# Walking through a minibinder's interface with YcaC

The target is the hydrolase YcaC: MLLQRDKSLLLMVDFQAGLLPVIDGGQEAMNEAAWLGEMACLLEVPVWLTEQSPEKLGGSSASLLACLNDYRLWQKQHFGAMAETEFREALNATGKTQIVLCGTEAHICVLQTGLGLLEAGYELYWLSDASASRRPQEAAFARERACASGAVAVTADMVAYEWLHRCDTALFKEAHQRFLKPRASRPVRFY

The starting design is a 65-residue minibinder: NEVLEIIKKYKFTPEEKELFLAELEMFDDIMEERLGSGKISPEEYEEKFQKFLEYIIEMIDRRRR

Predicted starting complex, target first:
Amino acid sequence: MLLQRDKSLLLMVDFQAGLLPVIDGGQEAMNEAAWLGEMACLLEVPVWLTEQSPEKLGGSSASLLACLNDYRLWQKQHFGAMAETEFREALNATGKTQIVLCGTEAHICVLQTGLGLLEAGYELYWLSDASASRRPQEAAFARERACASGAVAVTADMVAYEWLHRCDTALFKEAHQRFLKPRASRPVRFY
Amino acid sequence: NEVLEIIKKYKFTPEEKELFLAELEMFDDIMEERLGSGKISPEEYEEKFQKFLEYIIEMIDRRRR
């Protein structure tokens, strides 16, 4: 099913400065999340972030947060964010049905959050450019397991164009010049 | 310039300086597409850069506790 921006929420799991150095492709994955997060802000799609035990692991990357104009930050002790009652209830209260999911580590907190979202009946879109693990095969198997469970693998380019939907609006013109065109020729890694 | 002033003012340890520079590189990577295209205003860039500096200082302060 196509993504619709008025039904969508972008969920970024545990892009924490203390974790990123050990993640294979962690900086590249976070850069793609930031790109899509800025697009989400432009398109008025909510951006939520989680932090695993930030007292122990540190907070979210300062570079990521500085690029987001509007976001909501959640702290958790469960690996799966849907196991946190306040998070689960708040997400339900948004009325959003399409969740674009990314983060670190793909095979731990991202996967457990994704499986929880599928169990709760959300349409889950697994963001392949921004879901990374310390070992690349862990991220690949996590994506495979999530998709076998009902998730749809997507890329940031797919998400952006589906949210924009059509090319003849002032919104598309702005998004194209600020985000789509500058990104079009750079290489992108998928996990 | 402003980067050096903050490092000096807050007396960053070598570890804190490495963290700051790593985050600055990531910030520059994110902004490069917008700067290279000329599609970000100087005001918008400065606003995001000031937020970045605020978040870095907060991150360092939390680590020192």

The binder meets YcaC with its second and third helices and the loop between them. Helix 2 lies against the target's helical stretches around Gln27 to Glu38 and Ala62 to Cys67, and helix 3 also covers the latter. The loop and nearby charged residues reach the target's C-terminal region, from Gln177 to Arg186.

All structures and binding effects here are computed predictions, not experimental measurements. Each step mutates the binder and is compared with the reference, the best design up to that point.

## Step 1. Position 34

Glutamine in place of Arg34 is predicted to diminish binding. In the reference, this helix 2 arginine forms a salt bridge with the target's Glu38 and leans on its Phe179. Glutamine is shorter and neutral, so losing the charge pair is a plausible cause, though the variant's placement is too uncertain to tell. Arg34 stays.

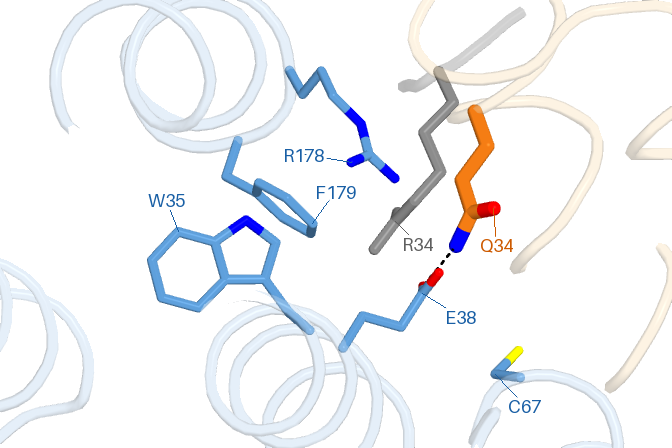
Glutamine in place of Arg34 near the target's Trp35, Glu38 and Phe179, with the old side chain gray, the new one orange and target residues blue. Throughout, dashed lines are the polar contacts of just the one model drawn; a bond that most other predictions lack is treated as absent in the text.

## Step 2. Position 27

With asparagine in place of Phe27, predicted affinity is much lower. The phenylalanine, on helix 2, covers the target's Ser63, Ala66 and Cys67, whereas the variant has no reliable modelled position. These small side chains probably need a broad nonpolar partner, which asparagine cannot supply. Phe27 is retained.

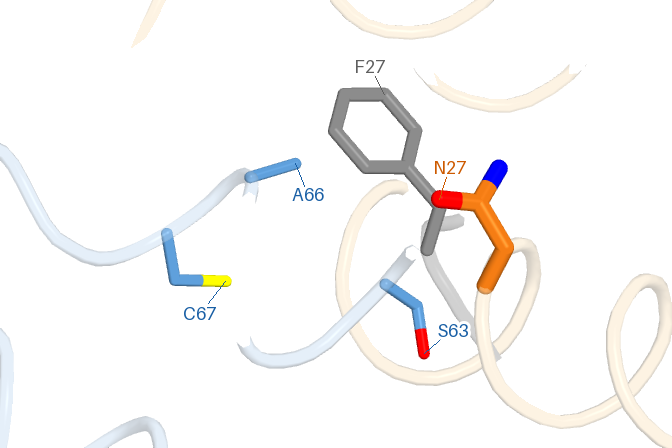
Asparagine in place of Phe27, with the target's Ser63, Ala66 and Cys67.

## Step 3. Position 23

Glutamine in place of Glu23 is expected to hurt badly. This helix 2 glutamate hydrogen-bonds to the target's Ser61 and Ser63 and to the backbone of Ala62 and Ser63. That is the start of a target helix, where exposed NH groups and a partial positive charge welcome a carboxylate. The model cannot settle the variant on YcaC, and since glutamine has nearly the same shape, the charge and accepting oxygens seem to be what matters. The mutation is dropped.

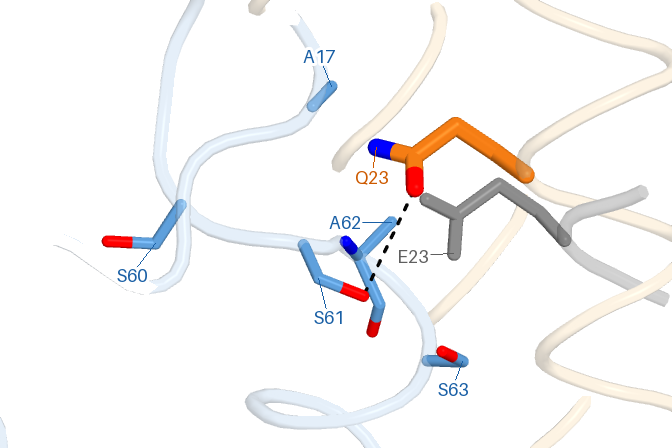
Glutamine in place of Glu23, beside the target's Ser61, Ala62 and Ser63.

## Step 4. Position 37

Proline in place of Ser37 is predicted to boost binding greatly. The serine, in the binder's loop, rests on the target's Pro182; the proline instead makes a backbone hydrogen bond to the target's Gln177. That exchange seems small for such a gain. Proline restricts backbone motion, so it may also hold the loop in a favorable shape. This variant becomes the reference.

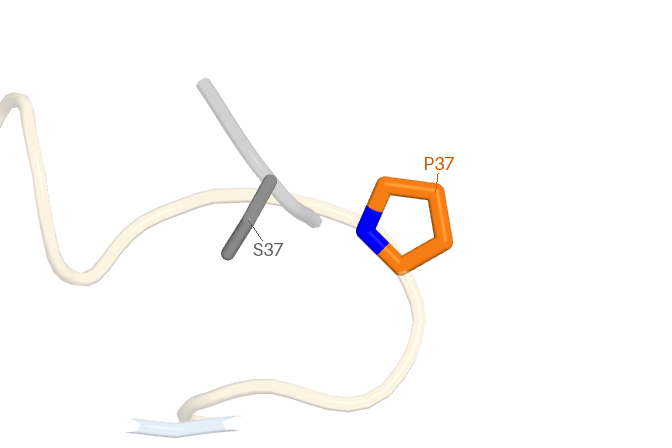
Proline in place of Ser37, with the old binder laid onto the new pose and no target residue near enough to draw.

## Step 5. Position 23

Valine in place of Glu23 makes the design far less likely to bind, by the model. No dependable arrangement of the complex emerges. Valine's side chain cannot hydrogen-bond, so it would leave the polar groups of the target's Ser61 to Ser63 without the partner that glutamate provides. Glu23 remains.

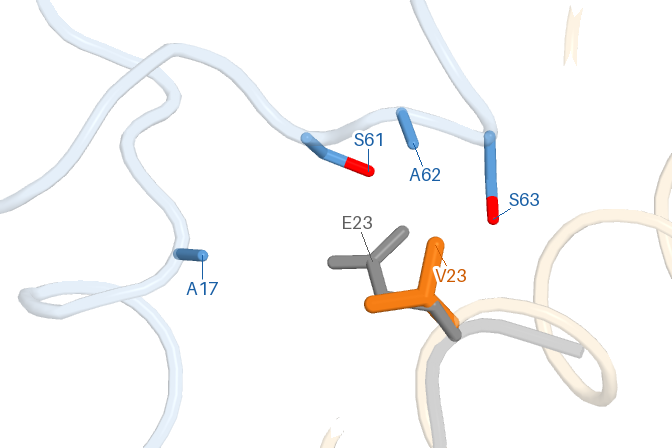
Valine in place of Glu23, laid onto the earlier design's pose near the target's Ser61, Ala62 and Ser63.

## Step 6. Positions 26 and 55

With arginine in place of Met26 and isoleucine in place of Tyr55, predicted affinity is higher. On helix 2, arginine keeps methionine's contact with the target's Gln27 and Met30, extends to its Leu20, and hydrogen-bonds to Gln27. A long stem with a polar tip suits such a mixed surface.

On helix 3, isoleucine still sits against the target's Ala62 and Leu65, but gives up tyrosine's contact with Ala66 and hydrogen bond to Tyr71. Elsewhere, the binder's Asp29 gains a hydrogen bond to the target's Asn31, while contacts with the target's Arg183 and Ala17 disappear. Neither mutation can be credited alone, and both enter the reference.

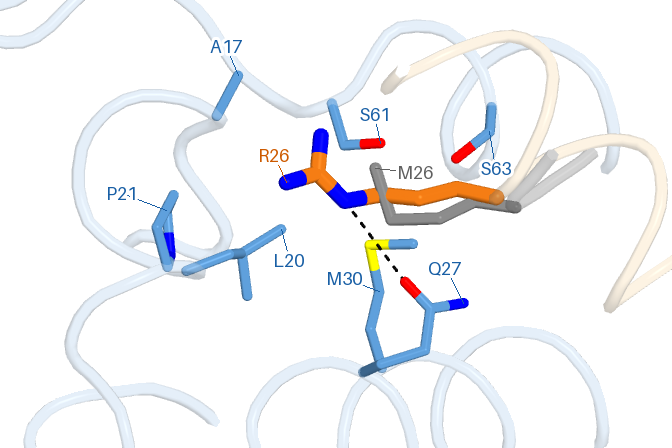
Arginine in place of Met26, among the target's Leu20, Gln27 and Met30.

## Step 7. Positions 26 and 48

Lysine in place of Arg26, together with methionine in place of Lys48, is expected to hurt a great deal. Lys26 preserves the charge but loses the target's Leu20 and the hydrogen bond to its Gln27. On helix 3, Met48 only rests against the target's Cys67, whose backbone the lysine had hydrogen-bonded. The binder's Arg34 also leaves the target's Trp35. Either lost hydrogen bond could contribute, and the pair is discarded.

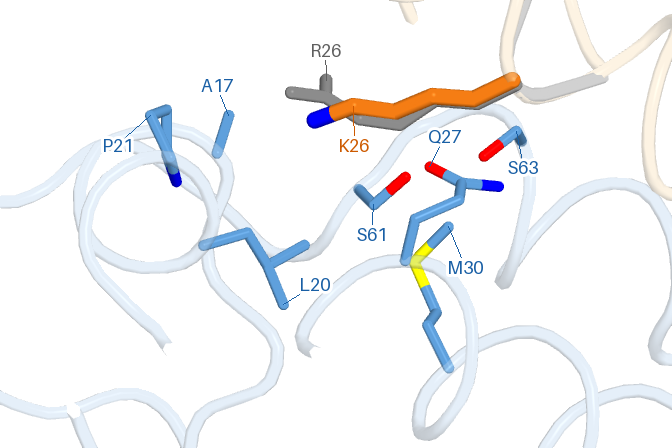
Lysine in place of Arg26, with the target's Leu20, Gln27 and Met30.

## Step 8. Positions 31 and 40

Predicted affinity is lower with isoleucine in place of Met31 and valine in place of Ile40. Met31, on helix 2, only grazes the target's Cys67, as the loop's Ile40 does its Arg178, and neither replacement holds a lasting contact.

The cost may be indirect. The binder's Ile30, Glu33 and Arg34 lose packing against the target's Cys67, Pro182 and Glu38, respectively, and the binder's Glu44 comes near the like-charged Glu38. The reference is unchanged.

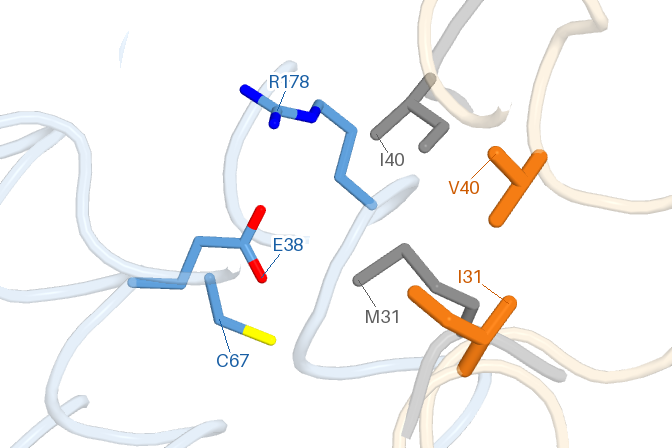
Isoleucine in place of Met31 and valine in place of Ile40, with the target's Glu38, Cys67 and Arg178.

## Step 9. Positions 30 and 34

Arginine in place of Ile30, combined with glutamine in place of Arg34, is predicted to diminish binding sharply. Ile30, on helix 2, fits against the target's Ala34, Ser63 and Cys67. Arg30 loses Ser63 but takes over the salt bridge to the target's Glu38, while Gln34 merely brushes its Trp35. The binder's Asp29 also loses its bond to the target's Asn31. Relocating the salt bridge apparently does not suffice, perhaps because it puts a charge in a largely nonpolar spot. Neither mutation is kept.

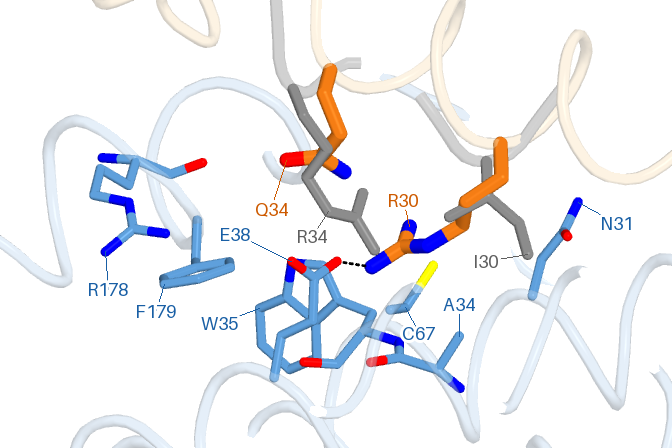
Arginine in place of Ile30 and glutamine in place of Arg34, near the target's Ala34, Trp35, Glu38 and Cys67.

## Step 10. Positions 34 and 59

Glutamine in place of both Arg34 and Met59 leaves predicted affinity about the same. Gln34 forfeits the salt bridge to the target's Glu38 and makes only glancing contacts. On helix 3, Gln59 hydrogen-bonds to the backbone of the target's Ser60, which methionine scarcely reached.

The binder's Glu23 and Phe27 gain backbone hydrogen bonds to the target's Ser63, and its Asp29 bonds to the target's Gln27, while its Glu33 and Lys48 lose contacts. Given step 1, a gain at position 59 may be offsetting a loss at 34. The reference stands.

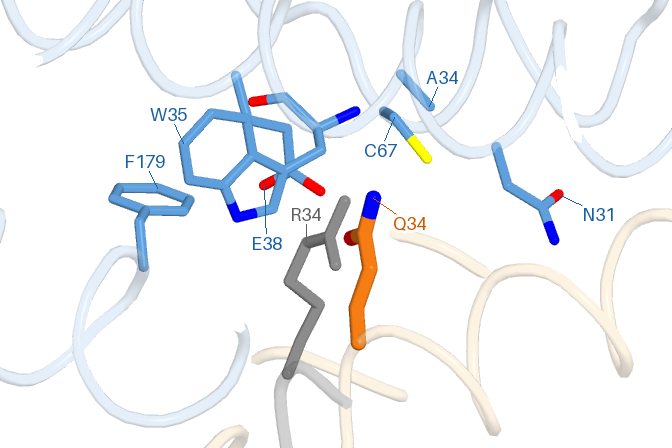
Glutamine in place of Arg34, with the target's Trp35, Glu38 and Phe179.

## Step 11. Position 23

With isoleucine in place of Glu23, the model finds the design much less likely to bind. It offers no trustworthy placement for the variant. Isoleucine is larger than valine but equally unable to hydrogen-bond with the target's Ser61 to Ser63, suggesting that nonpolar bulk cannot replace the carboxylate. Glu23 stays.

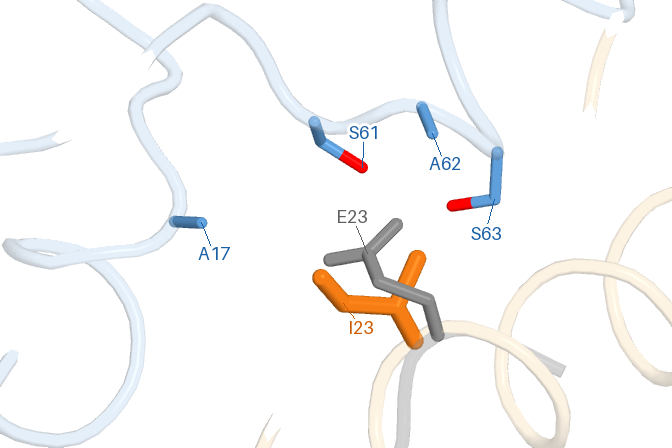
Isoleucine in place of Glu23, beside the target's Ser61, Ala62 and Ser63.

## Step 12. Positions 48 and 55

Glutamate in place of Lys48 and aspartate in place of Ile55 are together expected to hurt severely. The variant's contacts cannot be read with confidence, but chemistry offers possible reasons. Glutamate cannot donate lysine's hydrogen bond to the backbone of the target's Cys67, and aspartate would press a charge against its nonpolar Ala62 and Leu65. Both are set aside.

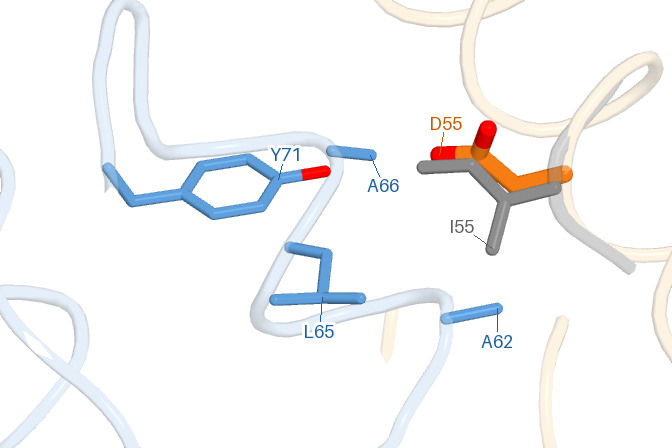
Aspartate in place of Ile55, laid onto the earlier design's pose near the target's Ala62 and Leu65.

## Step 13. Position 27

Tryptophan in place of Phe27 is expected neither to help nor to hurt appreciably. The larger ring covers the target's Ser63 and Ala66 as before, and the residue adds a backbone hydrogen bond to Ser63. The binder's Glu23 and Glu33 also pick up contacts, without a net benefit. Considered alongside step 2, this suggests that either aromatic ring supplies enough nonpolar surface. The reference keeps Phe27.

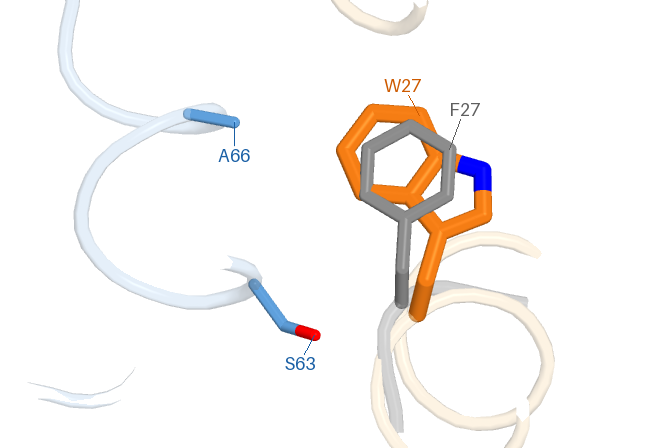
Tryptophan in place of Phe27, against the target's Ser63 and Ala66.

## Step 14. Positions 26 and 37

Predicted affinity is far lower with lysine in place of Arg26 and valine in place of Pro37. Lysine again loses the target's Leu20 and the hydrogen bond to its Gln27. Valine lies against the target's Pro182, much as serine did, whereas proline only skims Gln177 in this reference. The binder's Glu33 and Glu44 also approach the target's Glu32 and Glu38, respectively, bringing like charges together. A looser loop may contribute, but the two effects cannot be separated. Arg26 and Pro37 remain.

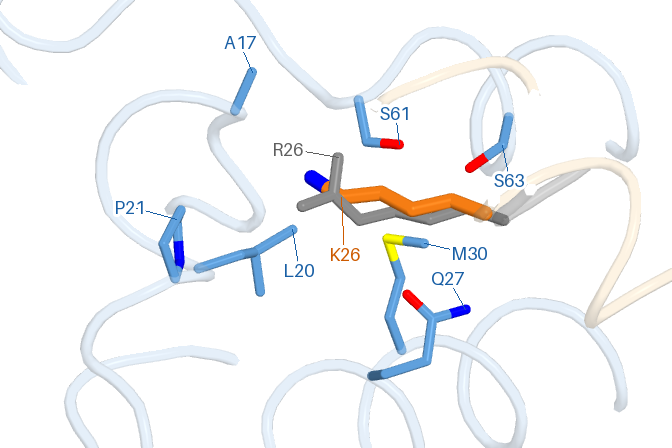
Lysine in place of Arg26, near the target's Leu20, Gln27 and Met30.

## Step 15. Positions 30 and 52

Phenylalanine in place of Ile30, with tyrosine in place of Phe52, is predicted to diminish binding greatly. In the reference, Ile30 nestles against the target's Ala34, Ser63 and Cys67, and Phe52, on helix 3, against its Ala62 and Ser63. The modelled variant finds no clear seat. Both replacements are larger, so crowding at either position is plausible. Neither is carried forward.

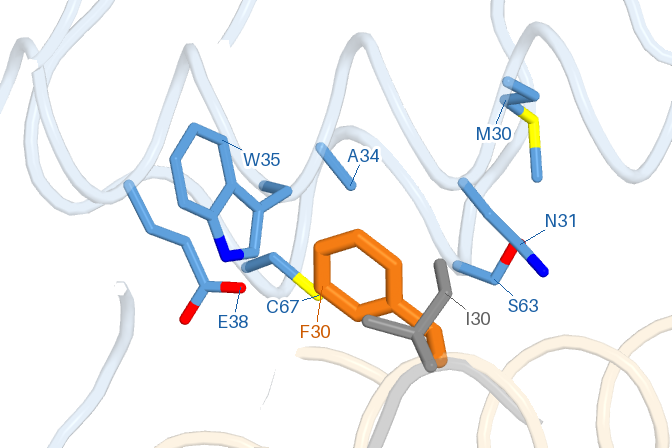
Phenylalanine in place of Ile30, laid onto the earlier design's pose near the target's Ala34, Ser63 and Cys67.

## Step 16. Positions 39 and 59

Glutamine in place of both Lys39 and Met59 is predicted to boost binding. In the loop, Gln39 keeps lysine's contact with the target's Pro182, and now lies along Arg178 and hydrogen-bonds to its backbone. A neutral amide may suit this arginine-bearing region better than another positive charge.

Gln59 again bonds to the backbone of the target's Ser60. The extra hydrogen bonds from the binder's Glu23, Phe27 and Asp29 seen in step 10 return, hinting that they accompany Gln59, while the binder's Glu33 loses the target's Pro182. Neither mutation is tested alone, and the pair joins the reference.

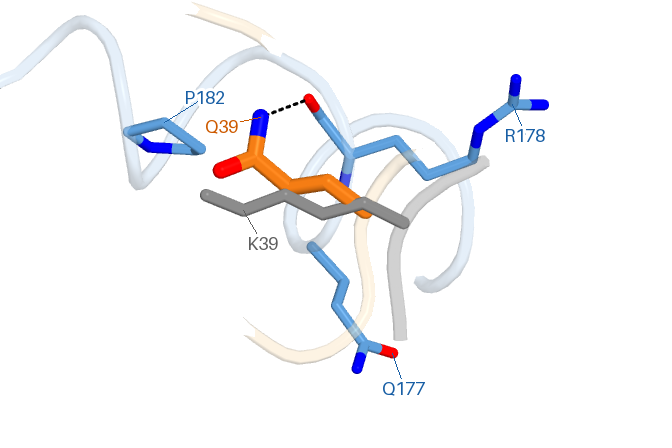
Glutamine in place of Lys39, with the target's Gln177, Arg178 and Pro182.

## The best design and what YcaC favors

The design from step 16 is the best overall: NEVLEIIKKYKFTPEEKELFLAELERFDDIMEERLGPGQISPEEYEEKFQKFLEIIIEQIDRRRR

It differs from the start by Arg26, Pro37, Gln39, Ile55 and Gln59. Its predicted affinity is much higher, and its interface is modelled with confidence.

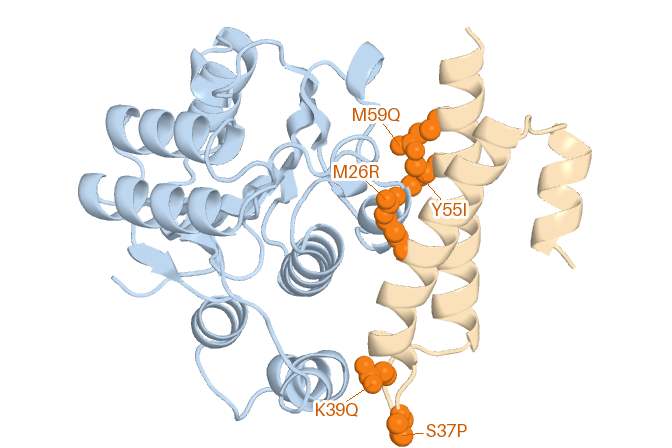
The final complex, with the target pale blue, the binder pale orange and side chains that differ from the start as orange spheres.

The predictions most clearly favor glutamate at binder position 23, capping the target helix that begins near Ser61. Beside it, they favor an aromatic ring at 27 and nonpolar residues at 30, 52 and 55, covering the target's Ala62 to Cys67. Ile30 and Phe52 appear well sized, though the evidence comes from paired mutations.

Around this core, the model prefers the binder's Arg34 facing the target's Glu38, which in the final design also pairs with the binder's Lys48. Proline at 37 gives the clearest single predicted gain, possibly by shaping the loop. With less certain individual credit, the predictions favor arginine at 26 reaching the target's Leu20, and glutamines at 39 and 59 bonding to the target's backbone.

They argue against neutral residues at binder position 23 and a small polar one at 27. Judging from paired mutations, they also disfavor lysine at 26, loss of lysine at 48, charge or extra bulk in the nonpolar core, and shifts that bring acidic side chains near the target's Glu38.